Student: A lone histidine sits amid the site on our target, a bacterial acylphosphatase, on a stretch of strand beside a helix. The target sequence is: MEDNTKIKVIISGRVQGVFYRAHTKDEADRLDIKGYVKNLPNGCVEAVFQGQAKAVSQMTDWCRKGPGAARVDHVLAEKIKKLSEYKDFEIRY

The binder is an antibody Fv, with its heavy and light chains each numbered sequentially. It starts as: VH: EVQLVQSGAEVKKPGESLRISCKGSGYSFTDQIIEWVRQMPGKGLEWMGDINLYNSYATYSPSFQGHVTISADKSISTAYLQWSSLKASDTAMYYCARPGPLDSNAFEYWGQGTLVTVSS VL: DIVMTQTPLSLPVTPGEPASISCKSSQSLPLNEDVEDNLTWYLQKPGQSPQLLIYWDEDRASGVPDRFSGSGSGTDFTLKISRVEAEDVGVYYCQNTASLPYTFGQGTKLEIK

Structure prediction before any mutation:
């Protein structure tokens, strides 16, 4: 609770149509991270990770690798000031 | 501990090619991005670009695109900065750096620098 | 590209006195009010590689003394040193770390007078 953080990432590259969101959910669930992942119209993937700072840092590092079918060109991180009420990590369409 | 070790200083003539290196160690999943920064003599820092070591994809600052090549050998956690034909204006200190803290874009770890001197 | 403009470019200080360095970006660094500013500060001591001081505008890097603080929002950012010490001599740089390209300010040389 005290060290919870909320990070939004924009992931660019060949990251849509490669099961990126499904793998992101699997990893977020393993790390007990709440939030969401979705595809953007410009071809990027957007995700929000809320959880303990160390876990969120591990999650954003995973995003730089991605699933084996992806080519991750860049991960841009933004720290969000206000925490949200997330029940789980969800894929948004 | 995280370390970035750069290749040694270089003295070159205009028109020569050069590749300098930056090898990361002391981490496993956090060594995937290497940044390159130029510092001309007596001048400030300039971001040149970076490379994702997982897939060797390089991103360039517009000021440097087409002027240098950033590449990598992910099997040895090493990034490279390369010129095909050096100019005197390429004389500078070149740093590699790694982003961190991991949830930011800030450059937490820096190499020792590689001084490149290009003179006739 | 976002241009980062630092003032002053040279900052002579007396030991024990406060110091303040301004950094202005040509565009707002956050996309909206709910996002922390991703503005980064470095110190390059004479003859050394740069070292990270502040990230996310106000978070101190590991090992950085609490006399260093960052503040600001939007386009206007400030690094403050509450009591300058001799070891603080060097060139301070701000950097846009909110979006590509990650441009630096010109630097502010802090000197003991």
């Amino acid at each position: 609770m005290e060290d919870n953080t909320k990070i939004k990432v924009i992931i660019s590259g060949r990251v849509q149509g490669v099961f990126y969101r499904a793998h992101t959910k699997d990893e977020a669930d393993r790390l007990d991270i709440k939030g969401y992942v979705k595809n953007l119209p410009n071809g990027c993937v957007e995700a929000v990770f809320q959880g303990q700072a160390k876990a969120v840092s591990q999650m954003t590092d995973w995003c730089r690798k991605g699933p084996g079918a992806a080519r991750v060109d860049h991960v841009l991180a933004e720290k969000i000031k206000k925490l949200s009420e997330y029940k789980d990590f969800e894929i948004r369409y | 501990e995280v370390q970035l070790v750069q290749s040694g200083a270089e003295v070159k003539k205009p028109g020569e090619s050069l590749r300098i290196s930056c090898k990361g160690s002391g981490y496993s999943f956090t060594d995937q991005i290497i940044e390159w920064v130029r510092q001309m003599p007596g001048k400030g820092l300039e971001w040149m670009g970076d490379i994702n070591l997982y897939n060797s994809y390089a991103t360039y600052s517009p000021s440097f695109q087409g002027h240098v090549t950033i590449s990598a050998d992910k099997s040895i956690s090493t990034a490279y900065l390369q010129w095909s034909s050096l100019k005197a204006s390429d004389t500078a200190m070149y740093y590699c750096a790694r982003p961190g803290p991991l949830d930011s874009n800030a450059f937490e770890y820096w190499g020792q620098g590689t001084l490149v001197t290009v003179s006739s | 590209d976002i241009v980062m403009t630092q003032t002053p470019l040279s900052l002579p200080v007396t030991p024990g006195e406060p110091a303040s360095i301004s950094c202005k970006s040509s565009q707002s660094l956050p996309l909206n009010e709910d996002v922390e500013d991703n503005l980064t500060w470095y110190l390059q001591k004479p003859g050394q590689s740069p070292q990270l001081l502040i990230y996310w505008d106000e978070d101190r890097a590991s090992g950085v003394p609490d006399r260093f603080s960052g503040s600001g929002s939007g386009t206007d950012f400030t690094l403050k040193i509450s009591r300058v010490e001799a070891e603080d001599v060097g060139v301070y740089y701000c950097q846009n770390t909110a979006s590509l390209p990650y441009t630096f300010g010109q630097g502010t040389k802090l000197e003991i007078k």

Tutor: That histidine is target H74. At the start, the heavy chain meets the helix around target R64 and the strand near V72, while the light chain follows the target from H74 to K81. Every structure and outcome here comes from computational prediction of the interface, not from measurement.

Student: Is light L31R harmful or helpful?

Tutor: Harmful, the prediction says. The leucine, in CDR-L1, only grazes target E78. Arginine might seem a natural partner for that glutamate, but the variant cannot be placed reliably on the target, so no contact explains the loss. The starting design remains the incumbent, our best so far.

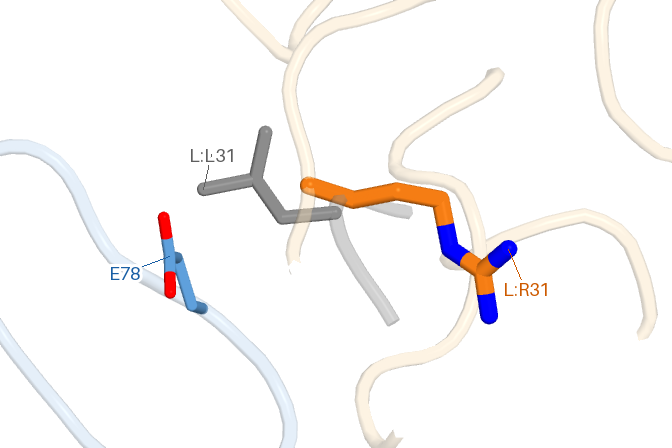
Light L31R near target E78, with the old side chain in gray, the new one in orange and target residues in blue. These views use one predicted model apiece and draw its polar contacts as dashes; the description keeps to bonds found in a majority of the models.

Student: Are heavy F29Y, heavy S104I and light A98S together predicted to strengthen or weaken binding?

Tutor: Predicted to strengthen it greatly, and this becomes the incumbent. In CDR-H3, S104 has no lasting contact, whereas isoleucine lies against target V75 and A77, a natural nonpolar match. In CDR-H1, F29 skims target K65, while tyrosine rests on K54 and Q58. Light 98, in CDR-L3, brushes target L76 either way.

Hydrogen bonds also form from heavy D50 to target H74, heavy Y54 to target D61 and the heavy P101 backbone to target S57, while the light E33 backbone loses its bond to target K81. The isoleucine is a tempting explanation, but no mutation is tested alone.

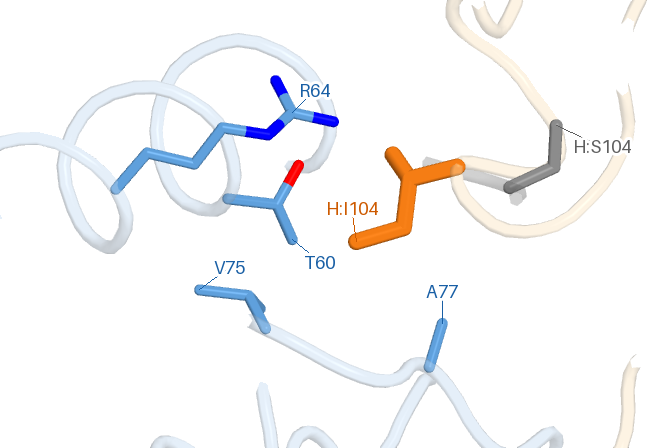
Heavy S104I with target T60, R64, V75 and A77.

Student: Claim: a design with heavy I104L, light V35T and light L100E binds better than the incumbent. Agree or disagree?

Tutor: Disagree; it is predicted to bind far worse, with no dependable placement. In the incumbent, heavy I104 covers target V75 and A77, light V35 in CDR-L1 meets target E78, and light L100 in CDR-L3 meets target H74. One nonpolar contact changes shape, another turns polar and another gains a charge, so any could be responsible.

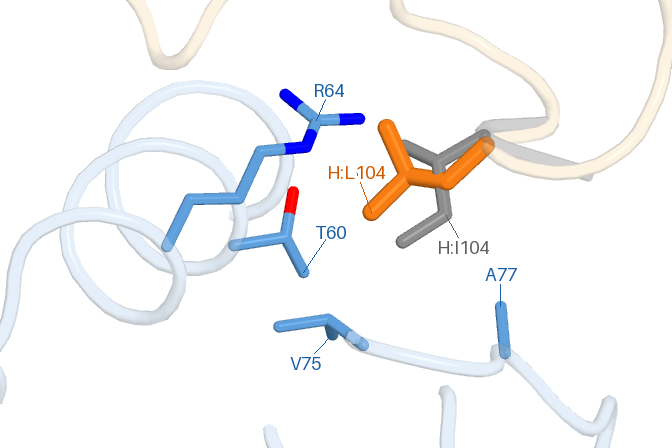
Heavy I104L, laid onto the earlier design's pose, with target T60, R64, V75 and A77.

Student: If the binder carries heavy N105D, does its binding get stronger?

Tutor: No, it is expected to weaken. This CDR-H3 asparagine touches target A77 and hydrogen-bonds to its backbone. Aspartate keeps a bond there and leans on target L76. Perhaps a charge is costly to bury against the strand, or the amide's ability to donate a hydrogen bond matters.

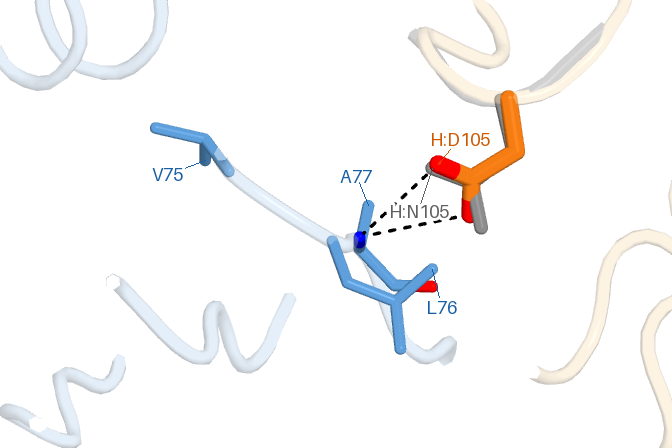
Heavy N105D with target V75, L76 and A77.

Student: Is pairing heavy N52Y with light L100I harmful or helpful?

Tutor: Very harmful, going by the prediction, which finds no convincing arrangement. Heavy N52, in CDR-H2, hydrogen-bonds to the backbone of target R64 and V72, tying helix to strand. A bulky tyrosine probably cannot do that, but light L100 also changes shape against target H74, so the cause is unresolved.

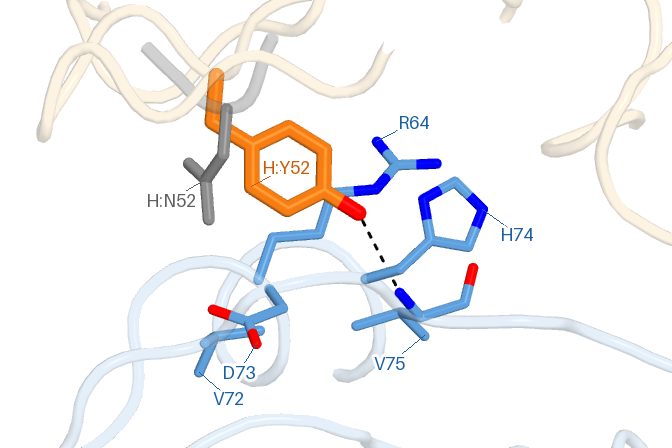
Heavy N52Y with target R64, V72, D73, H74 and V75.

Student: Should heavy Y54W, heavy Y57K and light S98V strengthen or weaken binding?

Tutor: They are predicted to weaken it sharply, leaving the complex uncertain. In the incumbent's CDR-H2, Y54 hydrogen-bonds to target D61 and lies along R64 and K65, while Y57 rests on target R71 and D73. Tryptophan lacks the hydroxyl, and lysine brings positive charge near an arginine. Light S98 only skims target L76, though its mutation cannot be cleared either.

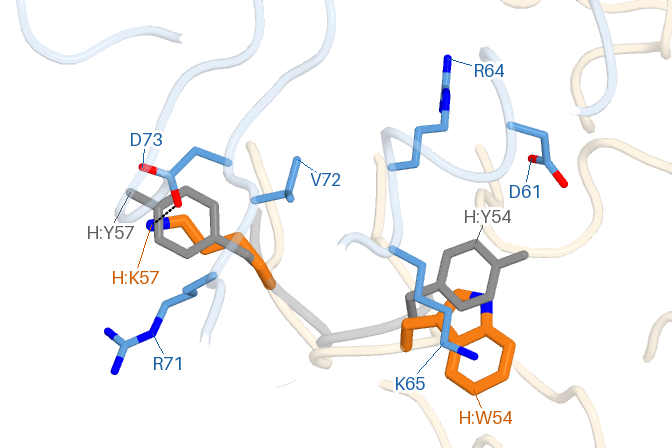
Heavy Y54W and Y57K with target D61, R64, K65, R71, V72 and D73.

Student: Claim: heavy P99H makes a better binder than the incumbent. Agree or disagree?

Tutor: Disagree; modelled binding is worse. The proline, at the base of CDR-H3, just reaches target R64. Histidine makes no lasting contact, and heavy I104 loses its hold on target V75. The rigid proline may serve mainly to shape the loop.

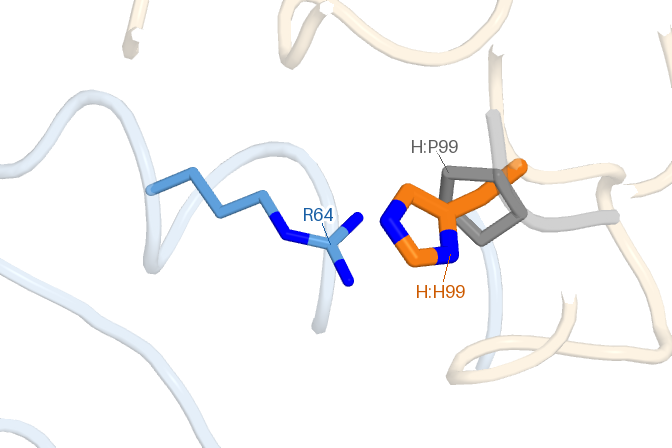
Heavy P99H with target R64.

Student: With heavy I33L and heavy N105H, would binding get stronger?

Tutor: No, the prediction has it weakening. Heavy 33, in CDR-H1, sits against target R64 either way. Histidine at heavy 105 keeps the bond to the target A77 backbone and adds contact with L76. Elsewhere, heavy D50 loses its bond to target H74, heavy Y57 leaves target R71, and light Y102 leaves target L76. The larger ring may displace its neighbours, though the leucine could contribute too.

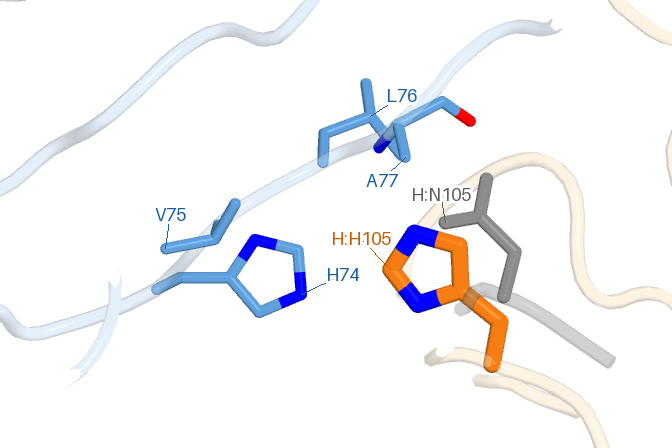
Heavy N105H with target H74, V75, L76 and A77.

Student: Are light N32Y and light L100A harmful or helpful?

Tutor: Very harmful, it seems from the prediction, which yields no trustworthy pose. Light N32, in CDR-L1, hardly reaches target K8, and tyrosine adds bulk there. Alanine removes most of the side chain that light L100 sets against target H74. Crowding and a gap are both plausible causes.

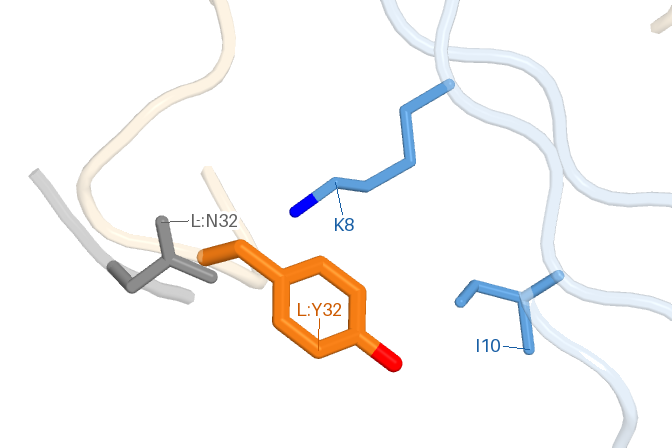
Light N32Y with target K8 and I10.

Student: Do heavy I33Q, D50R and N52M strengthen or weaken predicted binding?

Tutor: They weaken predicted binding severely, and the binder has no clear position. The incumbent uses heavy I33 against target R64, heavy D50 in CDR-H2 to bond with target H74, and heavy N52 to bond with the target backbone. This design makes the first polar, reverses the second's charge and removes the third's amide, so the effects cannot be separated.

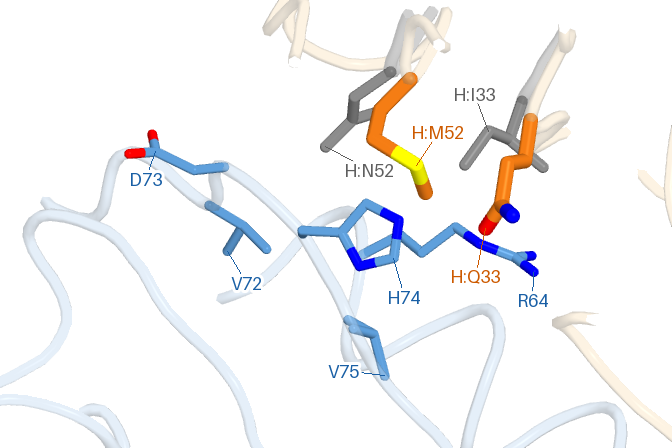
Heavy N52M and I33Q, laid onto the earlier design's pose, with target R64, V72, D73, H74 and V75.

Student: Claim: heavy Y57H with heavy L102I beats the incumbent. Agree or disagree?

Tutor: Agree, it is predicted to bind better, and it takes over. Tyrosine lies against target R71 and D73; histidine gives up R71 but hydrogen-bonds to D73, a good job for a ring NH facing a carboxylate. In CDR-H3, L102 grazes target A53 and S57, while isoleucine has no consistent contact. Light W56, in CDR-L2, also shifts from target A77 to I7. The new bond is a plausible cause, but the gain belongs to the pair.

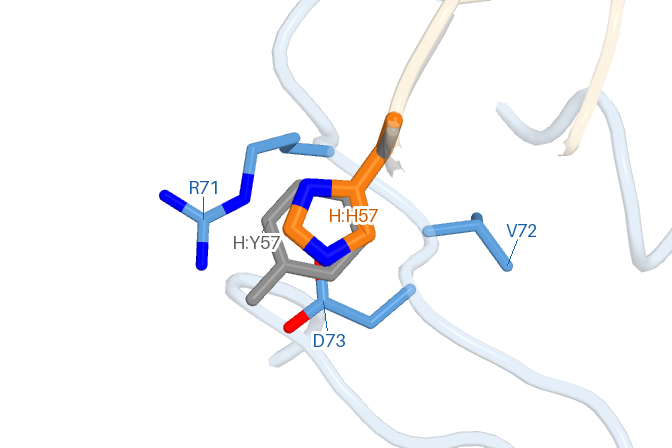
Heavy Y57H with target R71, V72 and D73.

Student: If the binder carries light V35L, does it hold the target more tightly?

Tutor: No, it is expected to bind much more weakly, with no reliable placement. The valine nestles against target E78 and I80. Leucine is also nonpolar, but it is longer and branches farther from the backbone, which suggests that the fit here, or the shape of CDR-L1, is exacting.

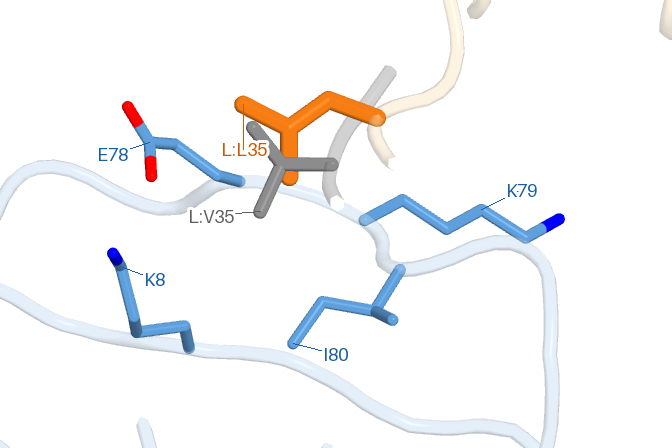
Light V35L with target K8, E78, K79 and I80.

Student: Is light E36V harmful or helpful?

Tutor: Helpful, by the prediction, and it becomes the incumbent. Both residues at this CDR-L1 position form a backbone-to-backbone hydrogen bond with target K79 and lie against K79 and K81, so the contacts don't explain the gain. The glutamate forms no salt bridge with those lysines, and valine may better suit their hydrocarbon stems or an extended backbone.

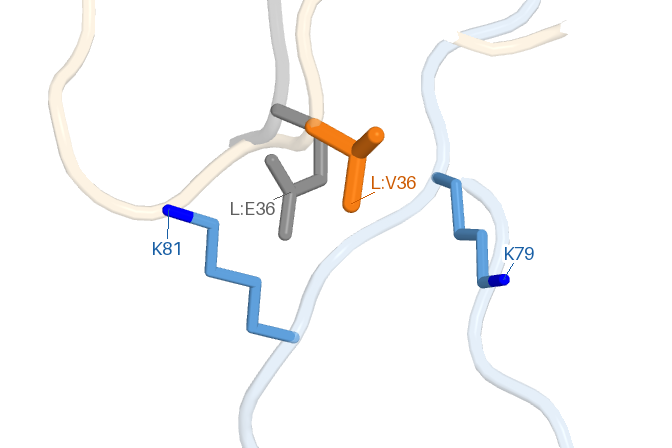
Light E36V with target K79 and K81.

Student: Are heavy Y29N, light D34Y and light N38G predicted to strengthen or weaken binding?

Tutor: Predicted to weaken it greatly. Heavy Y29 now rests on target D61, and asparagine loses that contact. In CDR-L1, tyrosine at 34 keeps the backbone pairing with target K81, but glycine drops the bond from N38 to the target A77 backbone. Heavy T59 and I104 also lose bonds to target D73 and R64, respectively, although light Y102 gains one to target H74. The losses are too scattered to assign to one mutation.

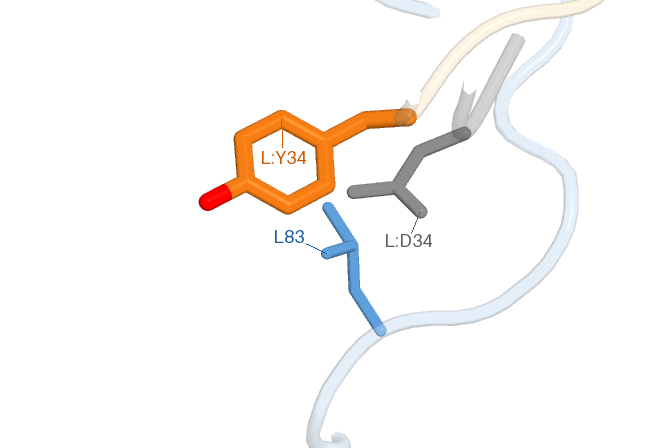
Light D34Y with target L83.

Student: Claim: light L31Y binds better than the incumbent. Agree or disagree?

Tutor: Disagree; it is predicted to be about equal, and the incumbent stays. Neither residue keeps contact with the target. Since a large ring is tolerated, the earlier trouble with arginine may reflect charge more than size.

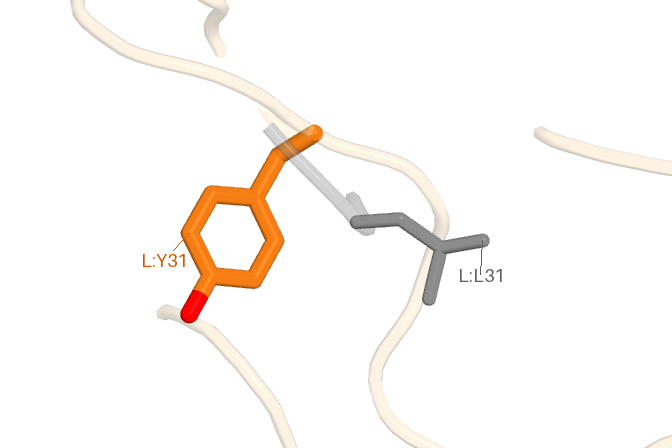
Light L31Y, with no target residue close enough to be drawn.

Student: Would heavy T30S, heavy D50E and light L100M make binding stronger?

Tutor: No, computed binding is far weaker. In CDR-H1, T30 only brushes target D61 and R64, while serine hydrogen-bonds to D61. Light M100 still meets target H74. But the longer glutamate at heavy 50 loses the bond to H74, heavy H57 and T59 lose their bonds to target D73, and T59 comes away from H74. A bond gained on the helix apparently cannot offset a loosened grip on the strand, whichever mutation causes it.

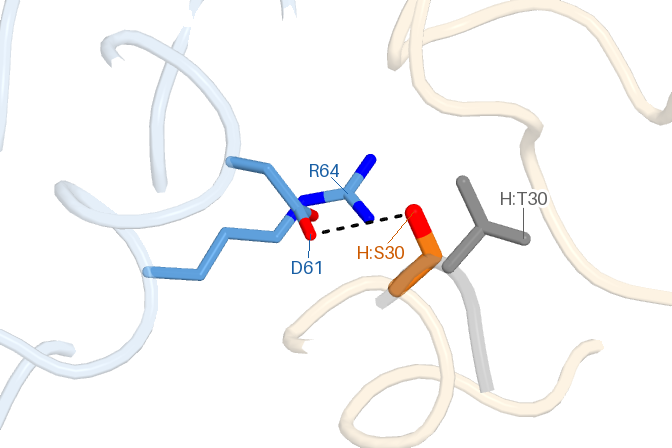
Heavy T30S with target D61 and R64.

Student: Is heavy D50S harmful or helpful?

Tutor: Neither, as modelled, so it is not carried forward. Serine only skims target H74 where aspartate hydrogen-bonds to it. Light Y102, in CDR-L3, picks up a bond to H74 while leaving target L76, which may compensate. Losing the aspartate's bond is therefore unlikely, by itself, to explain the previous design's decline.

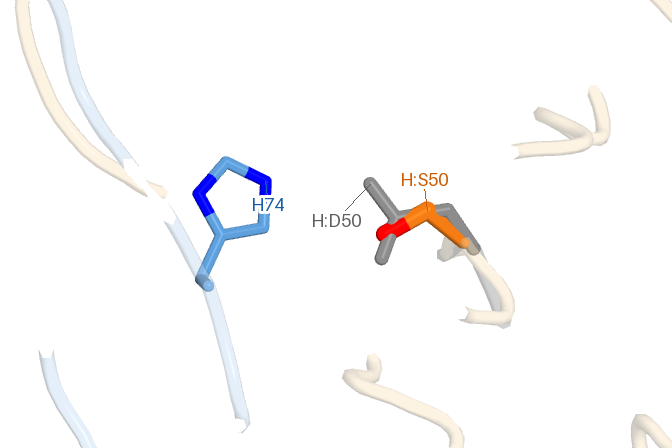
Heavy D50S with target H74.

Student: Is heavy N105S predicted to strengthen or weaken binding?

Tutor: Predicted to weaken it. In this incumbent, the asparagine hydrogen-bonds to the backbone of target V75 and A77 and touches L76. Serine just reaches A77. Taken with the aspartate and histidine designs, this suggests that the strand suits a neutral amide of this particular length.

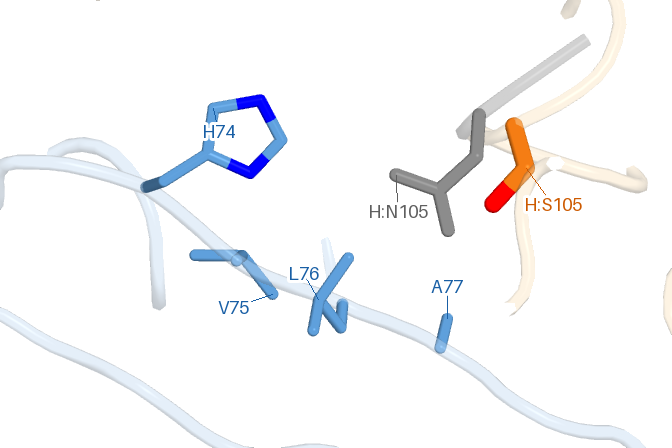
Heavy N105S with target H74, V75, L76 and A77.

Student: Which design is best overall?

Tutor: The one carrying heavy F29Y, Y57H, L102I and S104I with light E36V and A98S. It is predicted to bind far better than the start, and its interface is modelled with confidence. Its sequence is: VH: EVQLVQSGAEVKKPGESLRISCKGSGYSYTDQIIEWVRQMPGKGLEWMGDINLYNSHATYSPSFQGHVTISADKSISTAYLQWSSLKASDTAMYYCARPGPIDINAFEYWGQGTLVTVSS VL: DIVMTQTPLSLPVTPGEPASISCKSSQSLPLNEDVVDNLTWYLQKPGQSPQLLIYWDEDRASGVPDRFSGSGSGTDFTLKISRVEAEDVGVYYCQNTSSLPYTFGQGTKLEIK

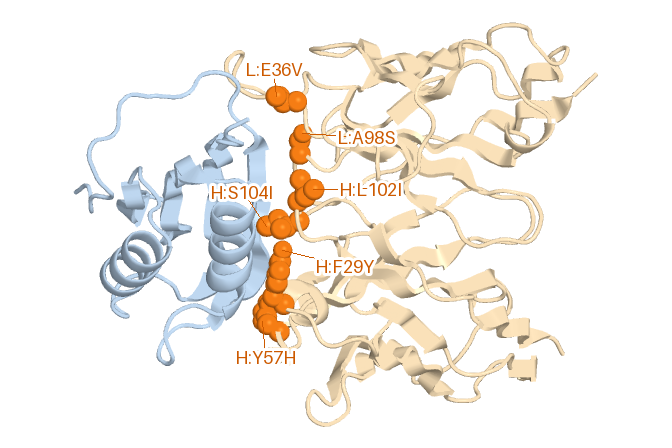
The whole final complex, with the target in pale blue, the binder in pale orange and side chains that differ from the start as orange spheres.

Student: So what does this target want from a binder?

Tutor: The predictions favor hydrogen bonds along its exposed backbone from V72 to K81. These come from small polar side chains at heavy N52, N55, T59 and N105 and light N38, and from the backbone of light 34 and 36. They also favor nonpolar heavy I104 between helix and strand, against target T60, R64, V75 and A77, and compact valines at light 35 and 36.

The best design also sets heavy H57 at target D73, heavy I33 and Y54 on the helix, light W56 and a salt bridge from light D59 at target K79, and light L100 and Y102 at target H74. Every design changing light L100 or heavy N52 is predicted to fare much worse, though always with other mutations present.

The clearest things to avoid, on these predictions, are leucine at light 35, arginine at light 31, histidine in place of heavy P99, and a charged or shortened side chain at heavy 105. There appears to be room for serine at heavy 50 and tyrosine at light 31.